Biochemist: The target is a Rab-GAP TBC domain-containing protein from Fungi incertae sedis.

Target sequence: MSNTISIKNPQAVRSNSSSETNGLSGSPGRPKSAESKMLGDVAELNSKAIRFKKFEALLECAVVDMEQLKKLSWMGVPEEIRHTVWKLLMGYLPSNSKSRDDILKKKRGEYLEYVHQQFFEGKSSLDQALVHQIHIDILRTNASIPLYQNTIIQESLERILYIWAIRHPASGYVQGINDLATPFFQVFLQSYVPLEDVERVDVLRISQDSLNEVESDTFWCLTRLLDGIQDNYTHAQPGIQRQIARLKELINRIDAQLYAHFQSEGVEFIQFAFRWMNCLLMRELPLKSTIRMWDSYQAEGIEGLSEFHLYVCAAFLVKWSAELKKMEFQDIIQFLQSCPTATWGDRDIELLLSEAFMWKSLFGSSPNHLKPS

Starting minibinder: NEEELKRLKSNLKIMEAILKKLEEELEKGDGDDEEDESKKEILEDIIEFVKEEKEEVEEEIEEEEEQ

Co-folded model of the target and the binder:
């Protein structure tokens, strides 16, 4: 009955956000830089409106065509509807719109019951070592962004991670999972404050019911993500070790000179790539770039995500090949620990994704051990 | 500045490589094991994005060299 996938955000504002009058200034035969830029801006806004209408049409269907949704999402999801699209792509919301409200109510209720049992009836002994480990990690999670400096938000993320960890004892809590929660949390919270920058919002203006829904939805989507890469977070993290080995072989094929240089300098891939696999490059990228990257990751699907991430890591490393080949061991490690991505926007991440897609297209059907399992 | 120009030219080389490889892949797409209309459409969308980005970067390079 409820249209929870409906575009409740002001899509009319989005569709009419540009003024075409600005696109008409300029004289023929004069320097074209300003006029060319203005015409490009108008074309971009029109293209975004066309894309938004395509998503709108798809989401209004009684049953969403998930293959079409993945195709559209791969090139980027409009911010206004990303919260709904991600829930669909992660399999948290079903494609059949009739069952969504019941599923949301059930899953949110289940999560809030876990919270009640652990933290309110919780003379049950909270695992204090786990609580402490999660707390210190959360204090460092996206610490430059005001949203994640807020105690209410930190405590919400801590509950998510604690409950996930106790429900997955084969994995336990692993540093890195804290980062993976934040794209979901941010995207879902943004839908409750559609006219504001969620990173700077006054959290006290957000109702507790809304915060509870965001926390619940984040928990279930994070669980879906981690189930898809489960070997990464079981004891000894064998999934990450396999992915590092695959990256090493891929680099040897794509950029043999860089590979040989790393060998000659004594650089082992695990020295930098463990974090790249463990945190899905989130320690290397601005959070907004990660959110755009995850549109494409979720469009690849849970079973395709690990393989696509392999190619993203390869593209990321090769991006600095010329510079890295001039460096010695210490400089290589230092550079890869703080790659110059602080100013990356959507276009930068879309170029990275495009290169990754190229490599996947060339090598992803190979019959050798690079083939996804 | 000199570092910005290097970054732009490096990105331009990457874009040229992407276009070459993906346009070749598009031409080979008939009847192979990866016959998926959705994949072909993503491929075409990526090629169009990269072409547009290449034009933007070429304009930025020209502006930087005029400084």
């Amino acid at each position: 009955m409820s249209n929870t996938i409906s575009i409740k955000n002001p899509q009319a504002v989005r569709s009419n956000s540009s003024s075409e009058t600005n696109g008409l200034s300029g004289s023929p035969g004069r320097p074209k830089s300003a006029e060319s830029k203005m015409l490009g801006d108008v074309a971009e806004l029109n293209s975004k409106a066309i894309r938004f209408k395509k998503f709108e049409a798809l989401l209004e269907c009684a049953v969403v065509d998930m293959e079409q949704l993945k195709k559209l999402s791969w090139m980027g999801v409009p911010e206004e509807i990303r919260h709904t699209v991600w829930k669909l792509l992660m399999g948290y919301l079903p494609s059949n719109s009739k069952s969504r409200d019941d599923i949301l109510k059930k899953k949110r209720g289940e999560y809030l019951e876990y919270v009640h049992q652990q933290f309110f009836e919780g003379k049950s002994s909270l695992d204090q070592a786990l609580v402490h480990q999660i707390h210190i990690d959360i204090l460092r999670t996206n610490a430059s962004i005001p949203l994640y400096q807020n105690t209410i938000i930190q405590e919400s993320l801590e509950r998510i991670l604690y409950i996930w960890a106790i429900r997955h004892p084969a994995s336990g809590y692993v540093q890195g999972i804290n980062d993976l929660a934040t794209p979901f949390f941010q995207v879902f919270l943004q839908s409750y404050v559609p006219l504001e920058d969620v990173e700077r919002v006054d959290v006290l203006r957000i109702s507790q019911d809304s915060l509870n829904e965001v926390e619940s939805d984040t928990f279930w989507c994070l669980t879906r993500l981690l189930d898809g890469i489960q070997d990464n977070y079981t004891h000894a993290q064998p999934g990450i070790q396999r992915q590092i080995a695959r990256l090493k072989e891929l680099i040897n094929r794509i950029d043999a000179q860089l590979y040989a240089h790393f060998q000659s300098e004594g650089v082992e891939f695990i020295q930098f790539a463990f974090r790249w696999m463990n945190c899905l490059l989130m320690r290397e990228l601005p959070l907004k770039s990660t959110i755009r990257m995850w549109d494409s990751y979720q469009a690849e699907g849970i079973e395709g995500l690990s393989e696509f991430h392999l190619y993203v890591c390869a593209a990321f490393l090769v991006k600095w090949s010329a510079e890295l080949k001039k460096m010695e061991f210490q400089d290589i490690i230092q550079f890869l620990q703080s790659c110059p991505t602080a100013t990356w926007g959507d276009r930068d991440i879309e170029l990275l994704l495009s290169e990754a897609f190229m490599w996947k297209s060339l090598f992803g059907s190979s019959p050798n051990h690079l083939k996804p399992s | 500045n000199e570092e910005e120009l290097k970054r732009l030219k490096s990105n331009l080389k990457i874009m040229e490589a992407i276009l070459k490889k993906l346009e070749e892949e598009l031409e080979k797409g008939d009847g192979d094991d990866e016959e998926d209309e959705s994949k072909k459409e993503i491929l075409e969308d990526i090629i169009e994005f990269v072409k547009e980005e290449k034009e933007e970067v070429e304009e930025e390079i020209e502006e930087e060299e005029e400084q």

Structural biologist: Every structure and outcome here is computed, with nothing measured in a lab.

Biochemist: The first round changes the binder's lysine 21 to phenylalanine and glutamate 56 to arginine. Lys21 rests against the target's Met358 and Leu362, while Glu56 grazes its Arg347. Does the variant retain, exceed or fall short of the starting design's binding?

Structural biologist: It is predicted to exceed it and becomes the incumbent. Phe21 keeps both partners and adds the target's Ser361, and the binder shifts, bringing its Leu22 against the target's Phe357. An aromatic ring plausibly suits this greasy patch, whereas Arg56 meets a like charge in Arg347, but neither replacement is tested alone.

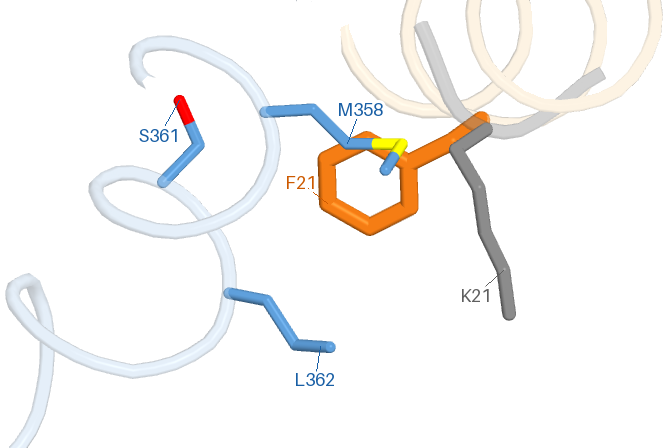
Lysine 21 to phenylalanine beside the target's Met358, Ser361 and Leu362, with the old side chain gray, the new one orange and target residues blue. Dashes in these pictures mark polar contacts in a single prediction; the text counts only contacts that most of the models share.

Biochemist: The binder's Asn11 hydrogen-bonds to the target's Lys319 and touches its Leu351. Does asparagine 11 to glutamate compromise recognition?

Structural biologist: Yes, predicted recognition suffers badly. Glu11 forms a salt bridge with Lys319 but leaves Leu351, and the binder's Ser38 slips off the target's Lys71. The charge pair apparently cannot make up for the lost packing.

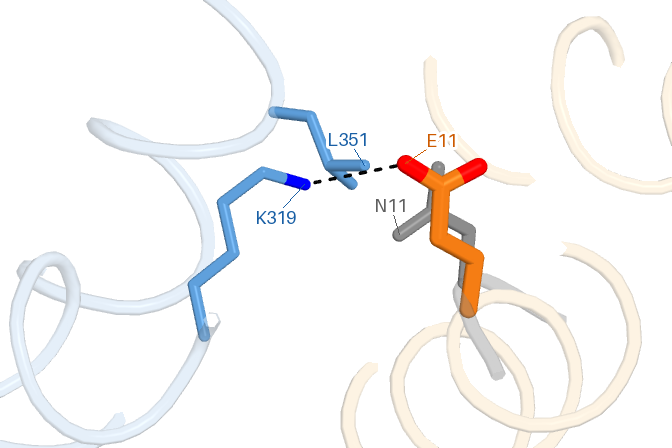
Asparagine 11 to glutamate, with the target's Lys319 and Leu351.

Biochemist: Would it bind better or worse after glutamate 63 to alanine? That second-helix residue has no lasting target contact.

Structural biologist: Neither, predicted binding is similar, so the incumbent stays. Ala63 makes no lasting contact either, which probably explains the indifference.

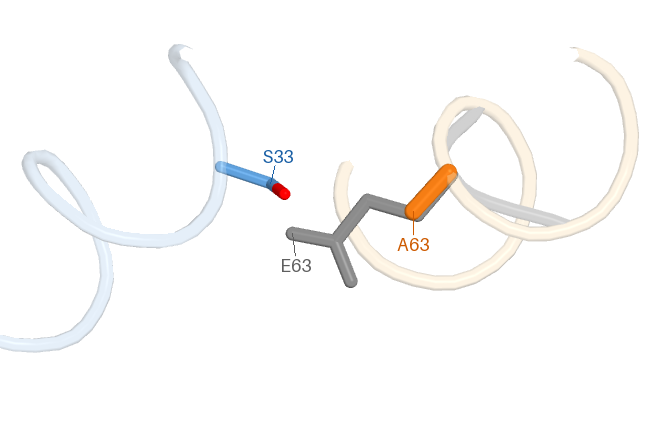
Glutamate 63 to alanine, with the target's Ser33.

Biochemist: What is the expected effect of glutamate 62 to aspartate, next door and also clear of the target?

Structural biologist: Essentially none is expected, and it is not kept. The binder moves, but Asp62 preserves the charge and stays outside the interface.

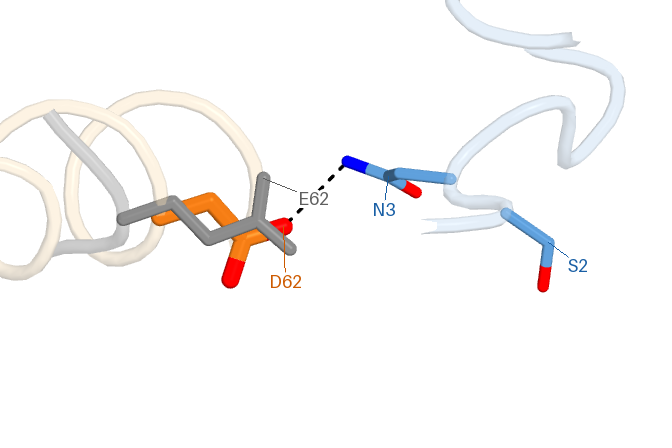
Glutamate 62 to aspartate, with the target's Ser2 and Asn3.

Biochemist: The binder's Glu53 lies against the target's Arg347 in a salt bridge. Would you expect glutamate 53 to arginine to destabilise the complex?

Structural biologist: Yes, severely, according to the prediction, which finds no reliable binding arrangement. Reversing the charge presumably turns attraction to Arg347 into repulsion.

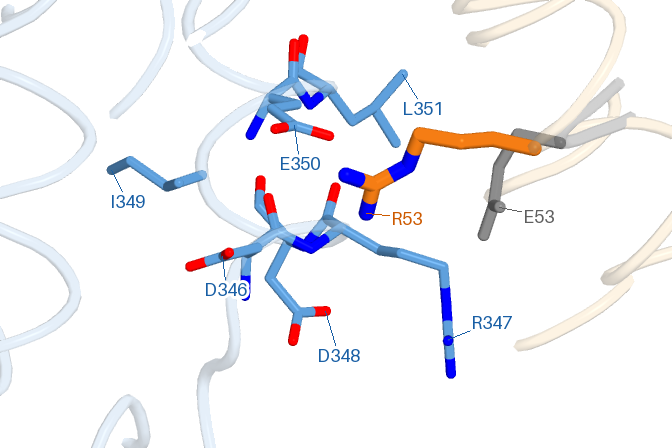
Glutamate 53 to arginine, overlaid on the earlier design's pose, with the target's Asp346 through Leu351, including Arg347.

Biochemist: Are serine 38 to glutamate and valine 50 to alanine likely to hurt the interaction? Ser38 touches the target's Lys71, and Val50 just brushes its Ser354.

Structural biologist: Yes, the pair is predicted to hurt it. Glu38 still touches Lys71 but sits near the target's negative Glu67, and Ala50 loses contact. The binder's Arg7 and Ile14 gain the target's Asp348 and Leu351, respectively, while its Leu22 leaves Phe357. Repulsion or lost packing could be responsible.

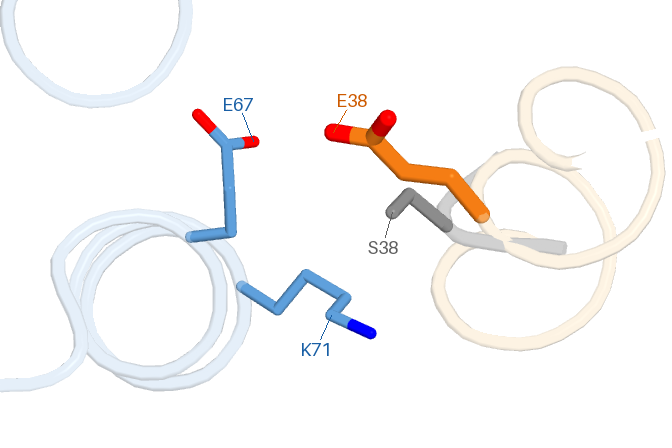
Serine 38 to glutamate, with the target's Glu67 and Lys71.

Biochemist: Next come glutamate 34 to histidine, isoleucine 46 to leucine and glutamate 55 to asparagine. Glu34 skims the target's Glu67, Ile46 nestles against its Trp74, Ser354 and Phe357, and Glu55 has no steady partner. How does binding compare with the incumbent's?

Structural biologist: It is predicted to fall far short, with no dependable placement on the target. Ile46 is the most engaged of these residues, so leucine's different branching may fit poorly, though the other replacements could contribute.

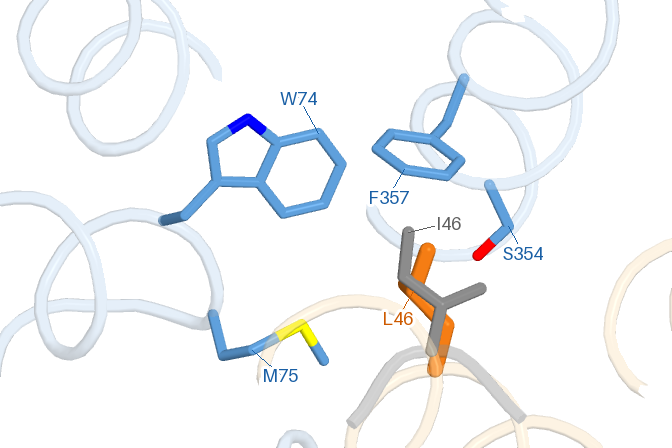
Isoleucine 46 to leucine, with the target's Trp74, Met75, Ser354 and Phe357.

Biochemist: Back to the binder's Glu53 and its salt bridge with the target's Arg347. Does glutamate 53 to glutamine compromise recognition?

Structural biologist: Yes, predicted recognition is weaker, though less drastically than with arginine. Gln53 turns to the target's Glu350 and hydrogen-bonds to its Ser354 and Leu351 backbone. The binder resettles, gaining some contacts but losing its hydrogen bond to the target's Lys319 and its packing against Lys71. Since glutamine is nearly glutamate's shape, the negative charge seems to be what matters.

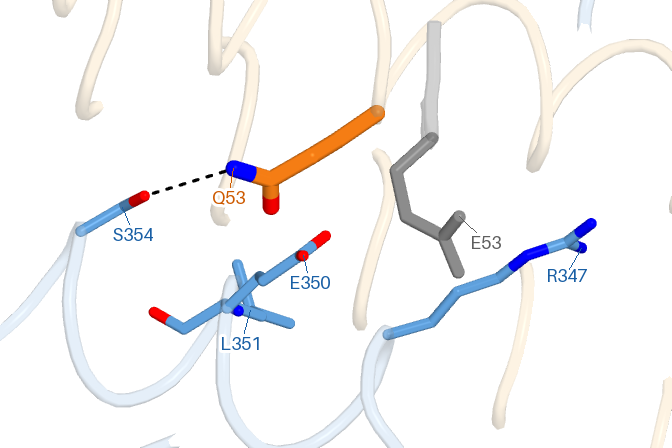
Glutamate 53 to glutamine, with the target's Arg347, Glu350, Leu351 and Ser354.

Biochemist: Better or worse after arginine 7 to alanine, leucine 22 to glutamine and glutamate 59 to aspartate? Only Leu22 has a steady partner, the target's Phe357.

Structural biologist: Much worse, apparently, and the predicted position of the binder becomes uncertain. A polar amide against an aromatic ring is the likeliest cause, but it is not isolated.

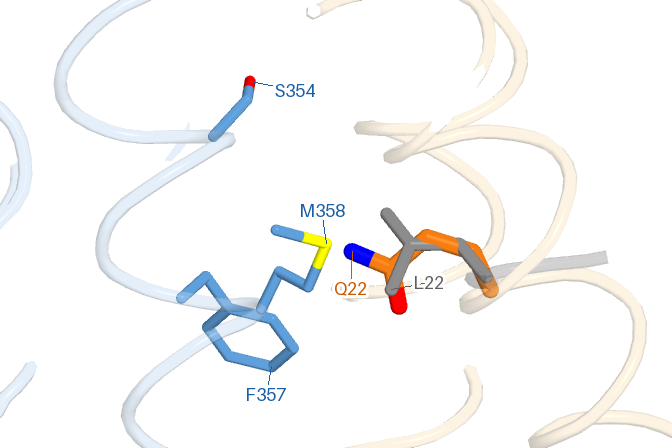
Leucine 22 to glutamine, with the target's Ser354, Phe357 and Met358.

Biochemist: What do you expect from asparagine 11 to aspartate, arginine 56 to alanine and glutamate 66 to alanine? Asn11 contacts the target's Lys319 and Leu351, Arg56 lies against its Arg347, and Glu66 is unengaged.

Structural biologist: They are expected to diminish binding greatly. Ala56 hardly reaches Arg347, and Ala66 remains unengaged. Asp11, like glutamate earlier, pairs with Lys319 and gives up Leu351. That echo suggests an acid is unwelcome here, although losing Arg56 may also matter.

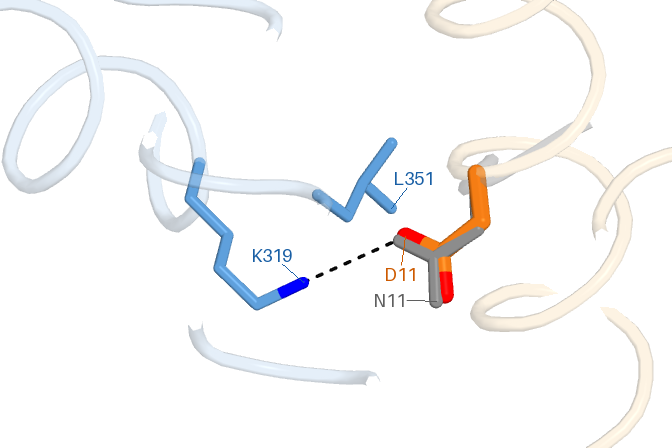
Asparagine 11 to aspartate, with the target's Lys319 and Leu351.

Biochemist: Would alanine 17 to methionine, glutamate 34 to serine and isoleucine 46 to valine destabilise the complex? Ala17 and Glu34 only graze the target's Met358 and Glu67, respectively, while Ile46 sits against its Trp74, Ser354 and Phe357.

Structural biologist: No, the complex is predicted to be stabilised, and this becomes the incumbent. Met17 reaches across the target's Glu355, Met358 and Trp359, Ser34 has no steady contact, and Val46 keeps isoleucine's partners. Added packing and one less acid near Glu67 could both help, while valine preserves branching close to the backbone. The credit cannot be divided.

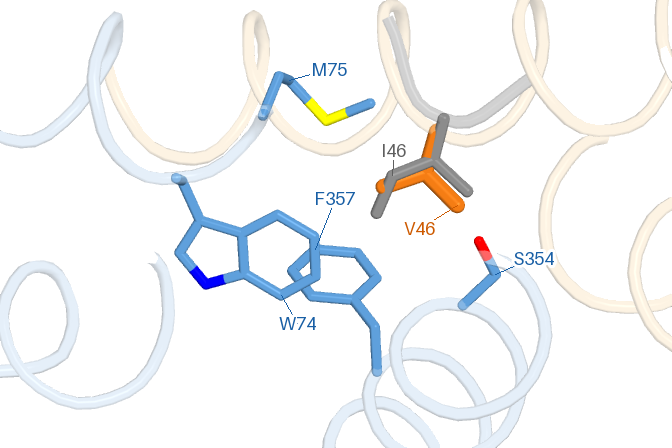
Isoleucine 46 to valine, with the target's Trp74, Met75, Ser354 and Phe357.

Biochemist: Are lysine 13 to histidine, valine 46 to alanine and glutamate 62 to leucine likely to hurt? Val46 touches the target's Trp74, Ser354 and Phe357, and the others have no lasting contact.

Structural biologist: Yes, the predicted damage is large, and no convincing complex emerges. Alanine may be too small to fill the space beside those rings, though it does not come alone.

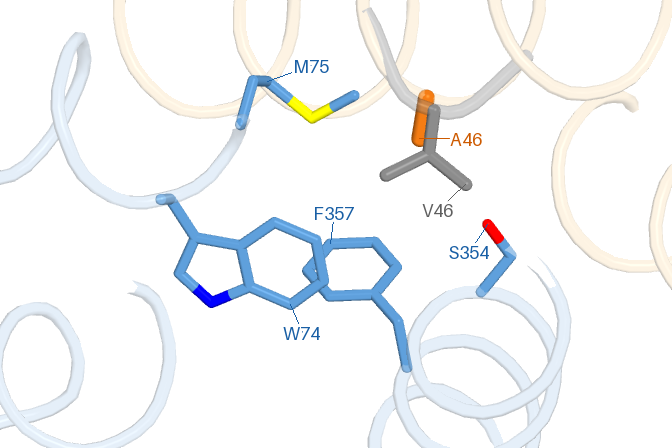
Valine 46 to alanine, overlaid on the earlier design's pose, with the target's Trp74, Met75, Ser354 and Phe357.

Biochemist: The binder's Ile42 leans on the target's Lys71, Trp74 and Phe357. Does isoleucine 42 to methionine retain, exceed or fall short of the incumbent's binding?

Structural biologist: It is predicted to exceed it and takes over. Met42 keeps both aromatic partners and releases Lys71. As the binder shifts, its Ile14 meets the target's Leu351, its Ser38 hydrogen-bonds to Glu67, and its Glu60 pairs with Arg347. Some packing on the target's Trp359, Lys71 and Met75 is lost elsewhere. Flexible methionine may let the helices seat better overall.

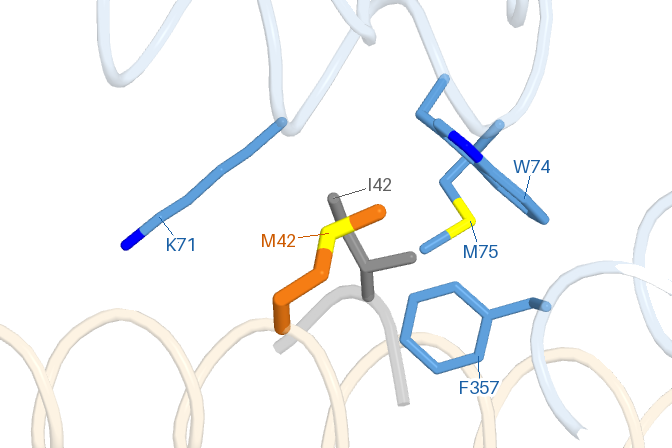
Isoleucine 42 to methionine, with the target's Lys71, Trp74, Met75 and Phe357.

Biochemist: Do methionine 15 to leucine, aspartate 36 to leucine and glutamate 53 to arginine compromise recognition? Met15 touches the target's Leu351, Asp36 has no steady partner, and Glu53 pairs with the target's Arg347.

Structural biologist: Yes, predicted recognition drops sharply. Leu15 keeps Leu351, Leu36 stays unengaged, and Arg53 trades Arg347 for the target's Glu350. The binder's Ile14 and Met17 lose Leu351 and Glu355, respectively. Arg53 is the main suspect, given its earlier effect alone, and its new salt bridge seems a poor substitute.

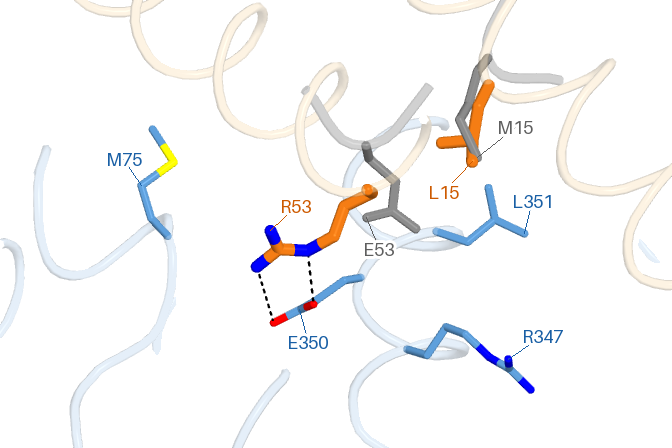
Methionine 15 to leucine and glutamate 53 to arginine, with the target's Met75, Arg347, Glu350 and Leu351.

Biochemist: Which design comes out best?

Structural biologist: The one carrying Met17, Phe21, Ser34, Met42, Val46 and Arg56. It is predicted to bind far better than the start, with a confidently modelled interface.

Final sequence: NEEELKRLKSNLKIMEMILKFLEEELEKGDGDDSEDESKKEMLEDVIEFVKEEKERVEEEIEEEEEQ

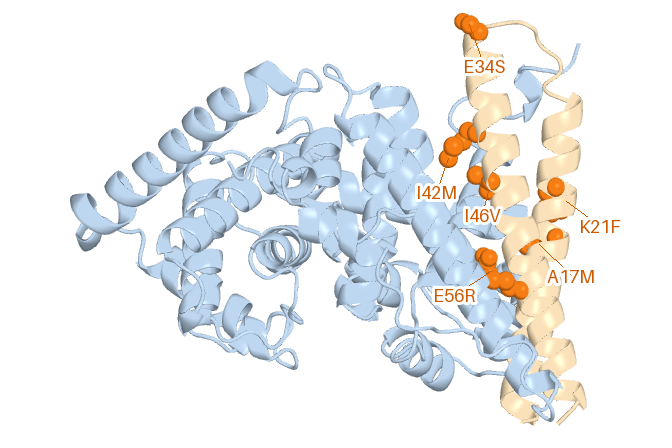
The final complex, with the target pale blue, the binder pale orange and side chains that differ from the start as orange spheres.

Biochemist: What does this target want from a binder?

Structural biologist: The predictions favor a hydrophobic face spanning both helices. On the first, Ile14 and Met15 cover the target's Leu351, while Met17, Ile18, Phe21 and Leu22 surround its Met358. On the second, Met42 and Val46 meet the target's Trp74 and Phe357, with Leu43 also on Phe357 and Phe49 on Met75. Around that face, the binder's Arg7 pairs with Asp348, its Glu41 with Lys71, and its Glu53 and Glu60 with Arg347.

The single replacements favor flexible methionine at binder position 42, an acid at 53 and neutral asparagine at 11, while 62 and 63 look tolerant. Less directly, the combined rounds favor bulky nonpolar residues at 17 and 21, and valine or isoleucine at 46. The predictions argue against an acid at 11 or losing the acid at 53, even when a new salt bridge results. More tentatively, they disfavor an acid at 38, a polar residue at 22, and leucine or alanine at 46.